# Replacements in a nanobody against a RelE/ParE family toxin

The target is an archaeal toxin of the RelE/ParE family, part of a type II toxin-antitoxin system. The site lies near its amino terminus and spans a strand and neighbouring helices.

Target sequence: MMKSQILYEKEALKELDKLEPSISRRIIKKIEDMSENPSSCDIKKLKGSNDYRLRVGDYRIIFVFDKDLIKIIKVGHRQQIYD

Starting nanobody: QVQLVESGGGLVQAGGSLRLSCAVSGRTDSIFAVGWFRQAPGKEREFVAGINWDVGLTYVADSAKGRFTISRDNAKNSVYLQMDSLKPEDTALYYCAAATKSPLLTRSEESDFSYWGQGTQVTVSS

Co-folded model of the target and the binder:
Amino acid sequence: MMKSQILYEKEALKELDKLEPSISRRIIKKIEDMSENPSSCDIKKLKGSNDYRLRVGDYRIIFVFDKDLIKIIKVGHRQQIYD
Amino acid sequence: QVQLVESGGGLVQAGGSLRLSCAVSGRTDSIFAVGWFRQAPGKEREFVAGINWDVGLTYVADSAKGRFTISRDNAKNSVYLQMDSLKPEDTALYYCAAATKSPLLTRSEESDFSYWGQGTQVTVSS
Repeated sequence: MMKSQILYEKEALKELDKLEPSISRRIIKKIEDMSENPSSCDIKKLKGSNDYRLRVGDYRIIFVFDKDLIKIIKVGHRQQIYD
Repeated sequence: QVQLVESGGGLVQAGGSLRLSCAVSGRTDSIFAVGWFRQAPGKEREFVAGINWDVGLTYVADSAKGRFTISRDNAKNSVYLQMDSLKPEDTALYYCAAATKSPLLTRSEESDFSYWGQGTQVTVSS
């Protein structure tokens, strides 16, 4: 399987750093899982944009997928990010 | 696949300054962050400062805040720890390390750092 490279934008890093450690580590692990096997993950393309959303429990991760690059744009609670 | 080599350690008087360097080579595209850790005799190794590889965000532990500055020279793949206002309690073996499992600095654990240098000794005399 091909593995996509992961880049985190500054805002996404700051958001992850604010979360409880167990939650942030779980989200990071799921992002790694997505880069290795996206079909095993809860991914949805967002209407009106080229952005995608990965769901991890009550959290949503907004990312852009370009060739072999996954760029993590935003991380937030579902109440702060619409599905 | 990632090698780190520290330099710049030595003996310095209290109140003095040192600049540590960490040369990073190999598969640098796998690195999320580089951090400095230190271990004083009889103590556990502790995080000192870290820098995100791509975006350059930094974090300095409370014990070093205001005295130490971490930076990166992208052209040379080197990370620096500028240590000012040194105290005898800063005496330790200083390691640089690369995180390949987590991009987080404030919640990083030693286990998030997969590659380690061999360390450079800093000794601060009173």

Numbering is sequential along each chain and follows no antibody scheme. The target's strand presents Gln5 to Tyr8, while its helices mix hydrophobic Leu13, Leu16 and Ile28 with charged residues such as Asp17, Arg25 and Glu32. The binder meets them with its three variable loops, CDR1 to CDR3.

All structures and binding outcomes here are computer predictions, not measurements. Each trial alters the template, meaning the best design so far, and is compared with it.

## Trial 1: N52Q and P103N

Binder Asn52 in CDR2 touches target Leu13, and binder Pro103 in CDR3 rests against target Tyr8, Leu13 and Ile28. What happens with N52Q and P103N together?

Predicted binding is far weaker, and no reliable complex emerges. A polar asparagine may suit the hydrophobic patch poorly, but either replacement could be responsible.

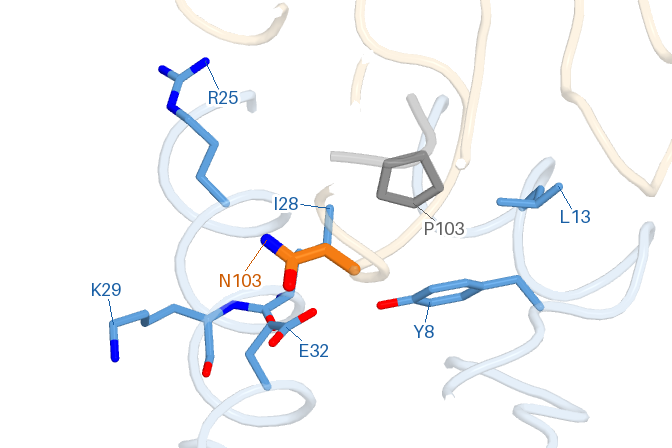
P103N overlaid on the template's pose, with the old side chain gray, the new one orange and target residues, including Tyr8, Leu13 and Ile28, blue. Here and below, any dashes link polar atoms that lie close in one sampled model; the text follows the consensus of the predictions, so the two can differ.

## Trial 2: P103K

How does P103K fare alone, putting lysine where the binder's proline meets target Tyr8, Leu13 and Ile28?

It brings a large predicted loss, with no dependable placement of the binder. Proline probably supplies both a compact nonpolar surface and a stiff loop, which a flexible, charged lysine cannot match.

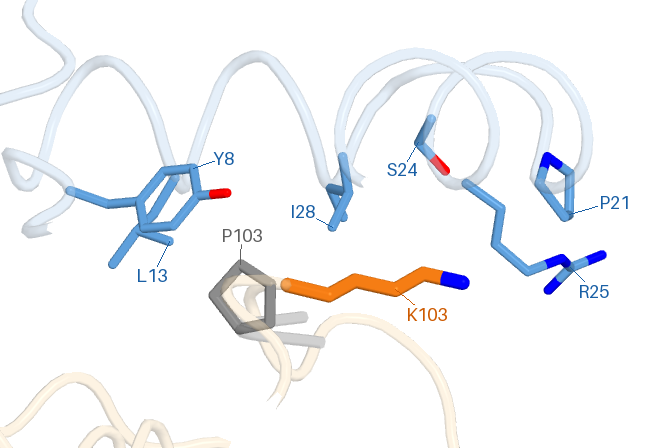
P103K overlaid on the template's pose, near target Tyr8, Leu13 and Ile28.

## Trial 3: P103A and R107P

Binder Arg107 in CDR3 hydrogen bonds to the backbone of target Asp17 and Leu19 and touches target Pro21. What if R107P accompanies P103A at the hydrophobic patch?

The pair underperforms badly in silico, leaving the binding geometry uncertain. Proline cannot donate arginine's hydrogen bonds, and alanine offers the patch less surface, so both may contribute.

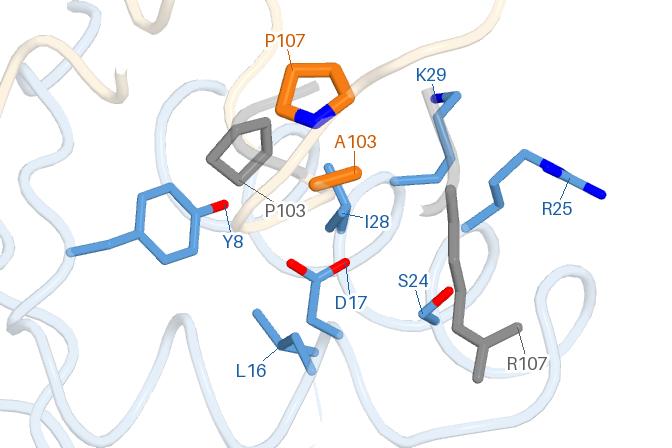
R107P and P103A overlaid on the template's pose, near target Tyr8, Asp17 and Ile28.

## Trial 4: F32L and L57M

Binder Phe32 in CDR1 lies against target Tyr8, and binder Leu57 in CDR2 against target Lys10 and Leu13. What do F32L and L57M do?

Predicted binding is stronger, and both replacements enter the template. The new side chains touch the same partners as the old. A smaller leucine or a more flexible methionine may fit more comfortably, though neither can be credited separately.

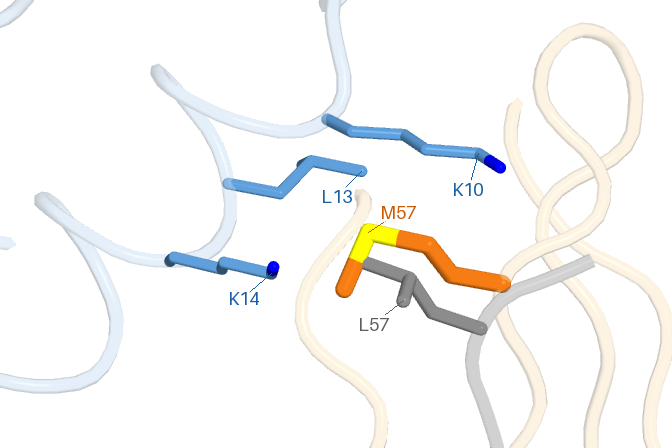
L57M beside target Lys10, Leu13 and Lys14.

## Trial 5: D54E and T106I

Binder Asp54 in CDR2 touches target Leu7, while binder Thr106 in CDR3 touches and hydrogen bonds to target Asp17. What follows from D54E and T106I?

Predicted binding is about the same, so the template stays. Binder Glu54 still meets target Leu7, and binder Ile106 touches target Asp17 and bonds to it through the backbone. Binder Tyr59 gains a hydrogen bond to that aspartate too. The replacements could be individually neutral or could offset each other.

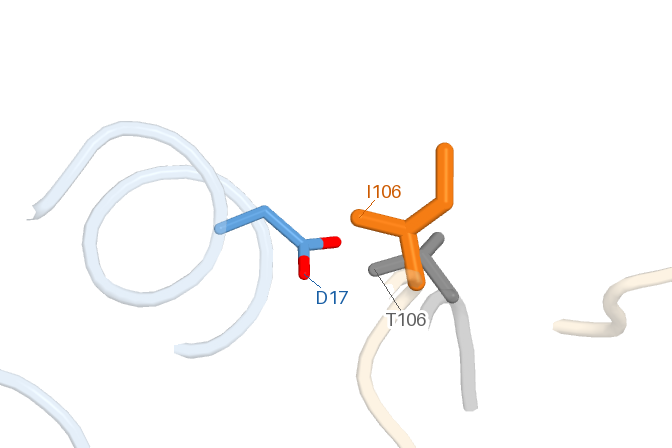
T106I beside target Asp17.

## Trial 6: N52I and K101W

Binder Asn52 contacts target Leu13, and binder Lys101 in CDR3 only grazes target Ile28 and Glu32. How do the more hydrophobic N52I and K101W perform?

The variant is predicted to bind far more weakly and has no trustworthy pose. Branched isoleucine or bulky tryptophan may crowd the interface, but their effects cannot be separated.

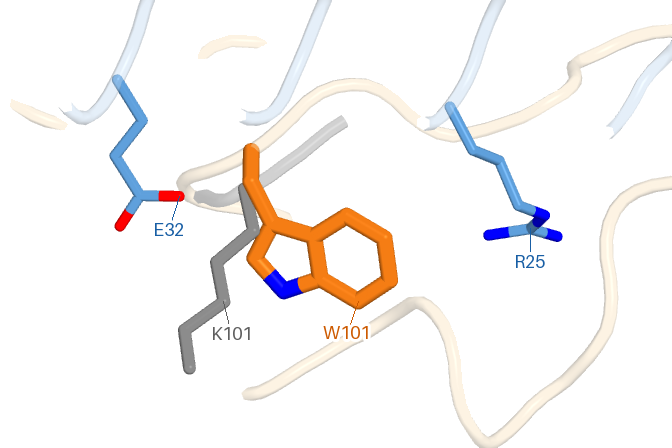
K101W overlaid on the template's pose, near target Arg25 and Glu32.

## Trial 7: D54E

What does D54E do by itself, lengthening the binder's acidic side chain beside target Leu7?

The predicted loss is large, and no convincing complex forms. The extra carbon seems poorly tolerated beside the strand. Since this variant differs from that of trial 5 only at position 106, T106I apparently compensates there.

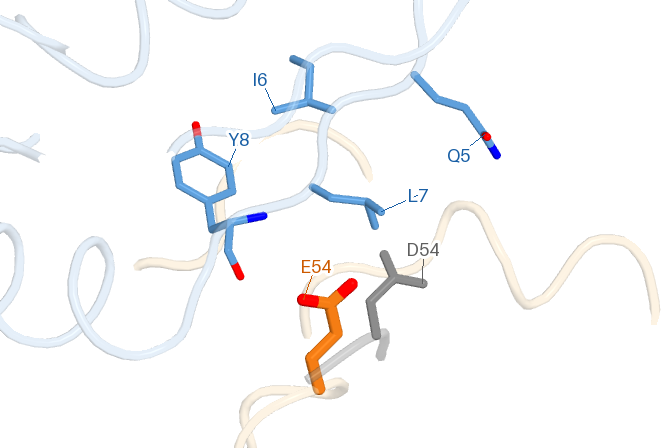
D54E beside target Gln5, Ile6, Leu7 and Tyr8.

## Trial 8: D54S

D54S puts a small, neutral serine in place of the same binder aspartate at target Leu7. What is the result?

Predicted binding is much weaker. Serine still touches target Leu7, so the contacts do not explain the loss. With both longer and shorter side chains underperforming, aspartate's particular reach and charge may matter.

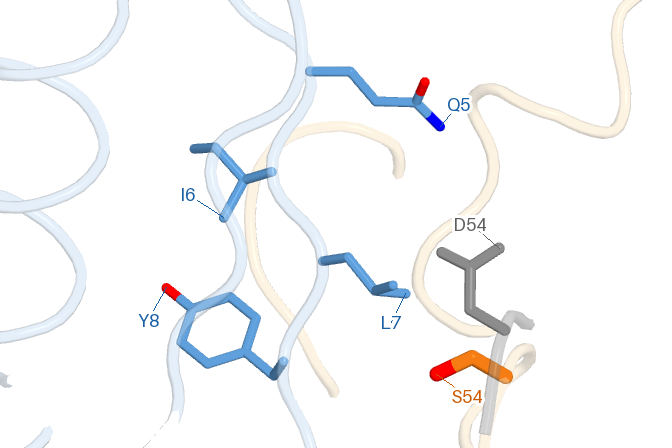
D54S beside target Gln5, Ile6, Leu7 and Tyr8.

## Trial 9: D29N and L104P

Binder Asp29 in CDR1 brushes target Gln5, and binder Leu104 in CDR3 sits against target Leu16 and Ile28. What comes of D29N with L104P?

This design falls far below the template in silico. Binder Asn29 makes a backbone hydrogen bond to target Gln5, but binder Pro104 has no lasting contact, and binder Val55 loses its contact with target Glu9. Lost hydrophobic packing or a distorted CDR3 is a plausible cause.

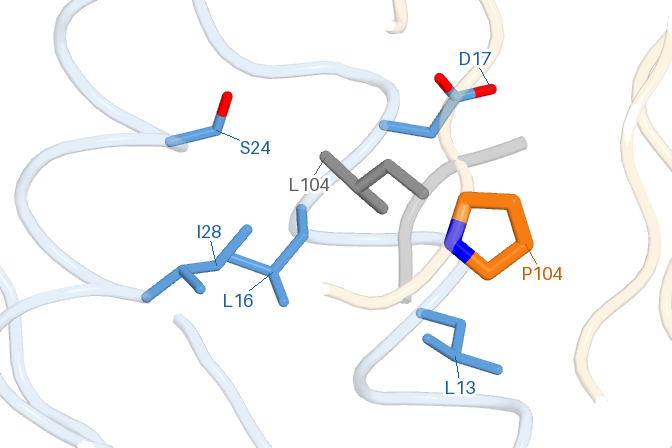
L104P near target Leu13, Leu16 and Ile28.

## Trial 10: V55A

Binder Val55 in CDR2 leans on target Glu9. What happens when V55A trims it to a single methyl group?

The design is predicted to bind more tightly, and V55A joins the template. Binder Ala55 only skims target Tyr8, Lys10 and Leu13, while binder Tyr59 gains a hydrogen bond to target Asp17. Less bulk may let CDR2 settle more favorably, so the benefit could arise away from the replaced residue.

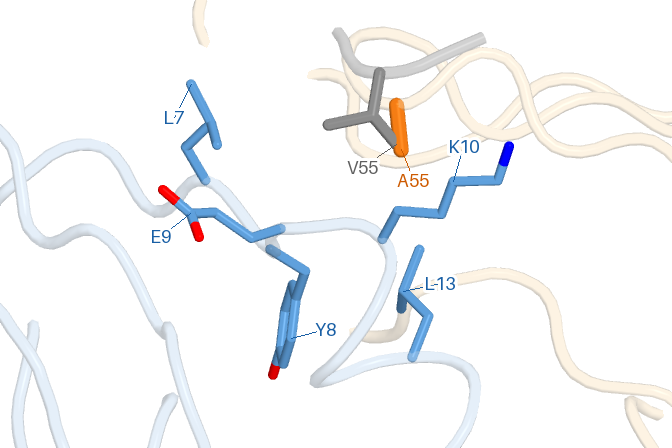
V55A near target Tyr8, Glu9, Lys10 and Leu13.

## Trial 11: D29E and D54E

Binder Asp29 lightly touches target Gln5, and binder Asp54 meets target Leu7. What if D29E and D54E lengthen both?

A large predicted loss follows. Binder Glu29 forms a backbone hydrogen bond to target Gln5, Glu54 keeps its partner, and binder Leu104 gains contact with target Ile28. However, binder Leu32, Tyr59 and Leu105 lose their links to target Ile6, Asp17 and Leu16, respectively. Trial 7 makes D54E the likelier cause.

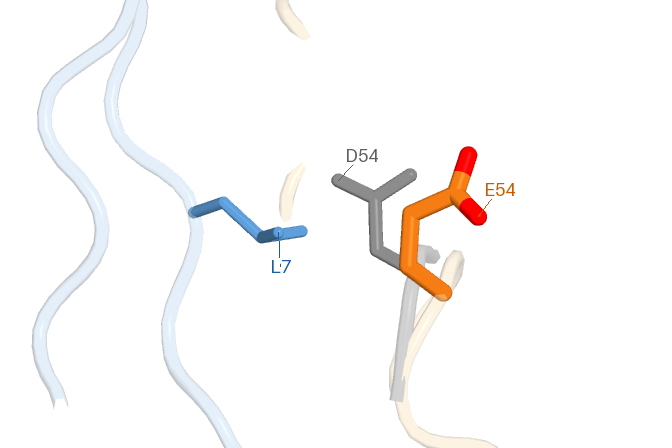
D54E beside target Leu7.

## Trial 12: L105Y

Binder Leu105 in CDR3 nestles against target Leu16 and Asp17. How does the larger, aromatic side chain of L105Y fare?

Predicted binding is far weaker. The tyrosine instead touches target Ser24 and Ile28 and hydrogen bonds to target Arg25. The ring probably cannot fit leucine's place, and its new contacts do not appear to repay the move.

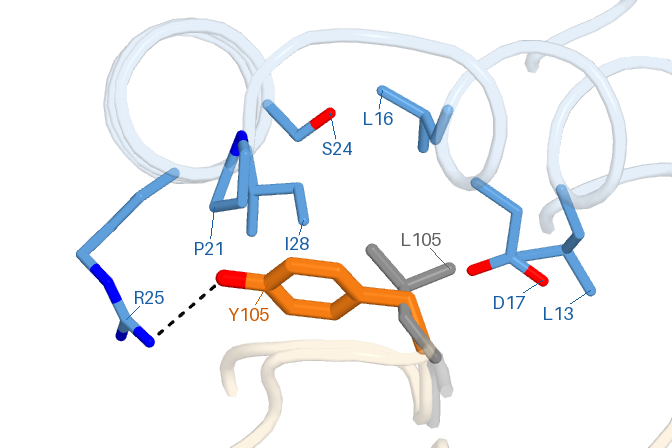
L105Y among target Leu16, Asp17, Ser24, Arg25 and Ile28.

## Trial 13: N52R

What is the effect of N52R, which puts a long, positive side chain where binder Asn52 touches target Leu13?

It underperforms by a wide margin in silico, and the binder cannot be placed with confidence. Together with the glutamine and isoleucine variants, this suggests a space suited to a small polar residue.

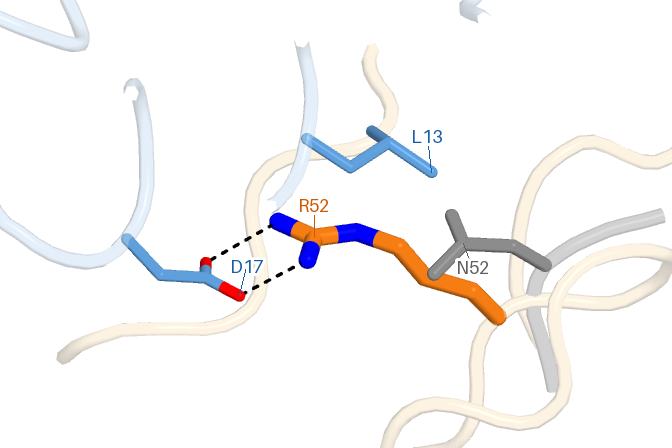
N52R near target Leu13 and Asp17.

## Trial 14: A55I and T106H

Binder Ala55 grazes target Tyr8, Lys10 and Leu13, while binder Thr106 hydrogen bonds to target Asp17 through backbone and side chain. What do A55I and T106H bring?

They bring a steep predicted loss and no well-defined complex. Isoleucine may undo the benefit of trimming position 55, and histidine may disrupt the bonds to the aspartate.

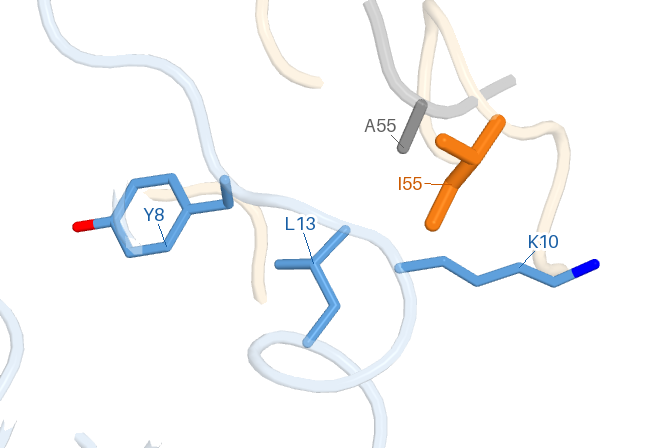
A55I near target Tyr8, Lys10 and Leu13.

## Trial 15: M57W

Binder Met57 now lies along target Lys10, Leu13 and Lys14. How does M57W compare?

The variant is predicted to bind much more weakly, with no reliable pose. Leucine and methionine both fit here, so tryptophan's broad, rigid ring is probably too large for this helix face.

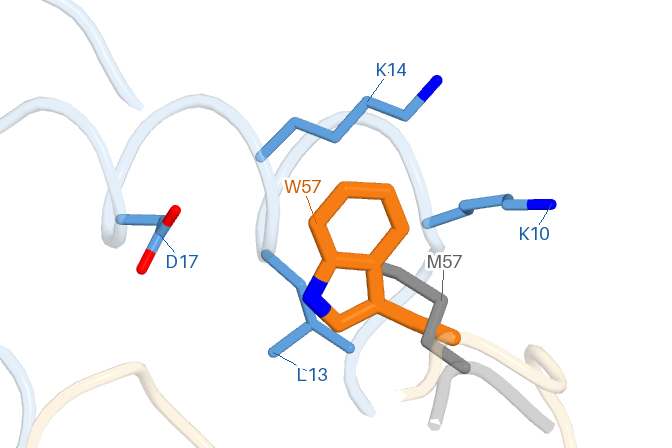
M57W near target Lys10, Leu13, Lys14 and Asp17.

## Trial 16: A55E and R107K

Binder Ala55 skims target Tyr8, Lys10 and Leu13, and binder Arg107 bonds to the target backbone at Asp17 and Leu19 while touching Pro21. What happens with A55E and R107K?

Predicted binding is weaker. Binder Glu55 contacts target Glu9, Lys10 and Leu13, and binder Leu105 and Thr106 add packing. Binder Lys107 still touches target Pro21 but loses the backbone bonds. Positive charge alone may not substitute for arginine's guanidinium group, though placing glutamate near another acid could also cost.

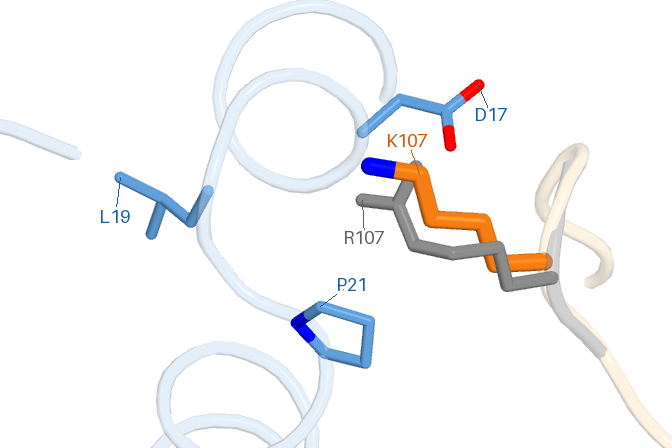
R107K beside target Asp17, Leu19 and Pro21.

## Trial 17: L32Y

Binder Leu32 rests on target Ile6 and Tyr8. What does L32Y do at this strand contact?

The predicted loss is large, and the binder's position is unresolved. Phenylalanine is accommodated in the starting design, so the trouble may lie in tyrosine's added hydroxyl more than in its ring.

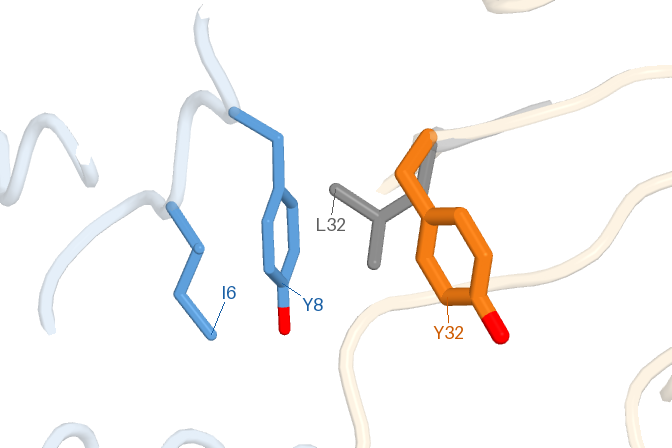
L32Y overlaid on the template's pose, near target Ile6 and Tyr8.

## Trial 18: K101G

Binder Lys101 now lies against target Glu32. What happens when K101G removes the side chain?

Predicted binding is far weaker. Glycine only brushes target Ile28 and Glu32. Binder Leu104 gains contact with target Ile28 and binder Arg107 bonds to target Ser24, but binder Tyr59 and Leu105 lose target Asp17, and Leu105 also leaves target Leu16. Glycine may loosen CDR3 as well as remove a favorable charge.

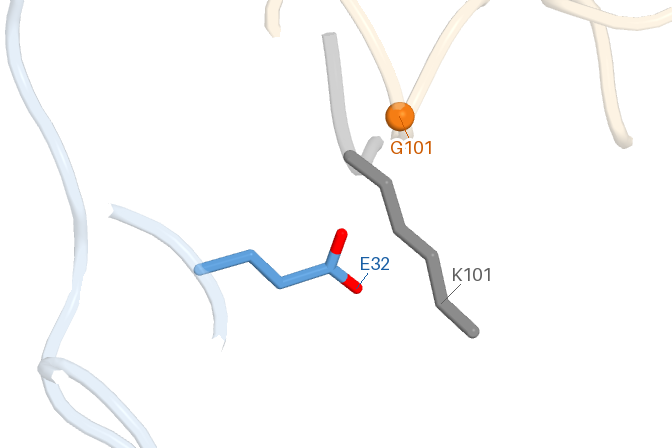
K101G near target Glu32.

## The final design

The best design is that of trial 10, carrying F32L, V55A and L57M. It is predicted to bind far more tightly than the start, with moderate confidence in the modelled interface.

Final sequence: QVQLVESGGGLVQAGGSLRLSCAVSGRTDSILAVGWFRQAPGKEREFVAGINWDAGMTYVADSAKGRFTISRDNAKNSVYLQMDSLKPEDTALYYCAAATKSPLLTRSEESDFSYWGQGTQVTVSS

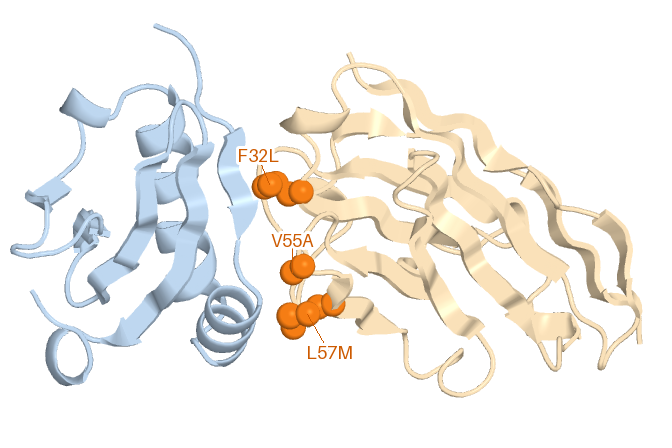
The final complex, with the target pale blue, the binder pale orange and the side chains that differ from the start as orange spheres.

## What this target wants from a binder

In the binder's CDR3, the predictions favor compact nonpolar side chains: Pro103 on target Tyr8, Leu13 and Ile28, and Leu105 on target Leu16. Polar contacts surround them. Binder Thr106, joined by Tyr59 from CDR2, hydrogen bonds to target Asp17, and binder Arg107 holds the nearby target backbone. Binder Lys101 meets target Glu32, while binder Glu109 and Asp112, both untested, form salt bridges with target Arg25.

In CDR1 and CDR2, the predictions favor modest size: aliphatic Leu32 against the target's strand, flexible Met57 along its helix, small Ala55, and the short polar Asn52 and Asp54.

They disfavor tyrosine at binder positions 32 and 105, tryptophan at 57, larger residues at 52, glycine at 101 and the loss of Pro103. Even conservative replacements can carry a large predicted cost, and a new contact is of little use when it displaces established ones.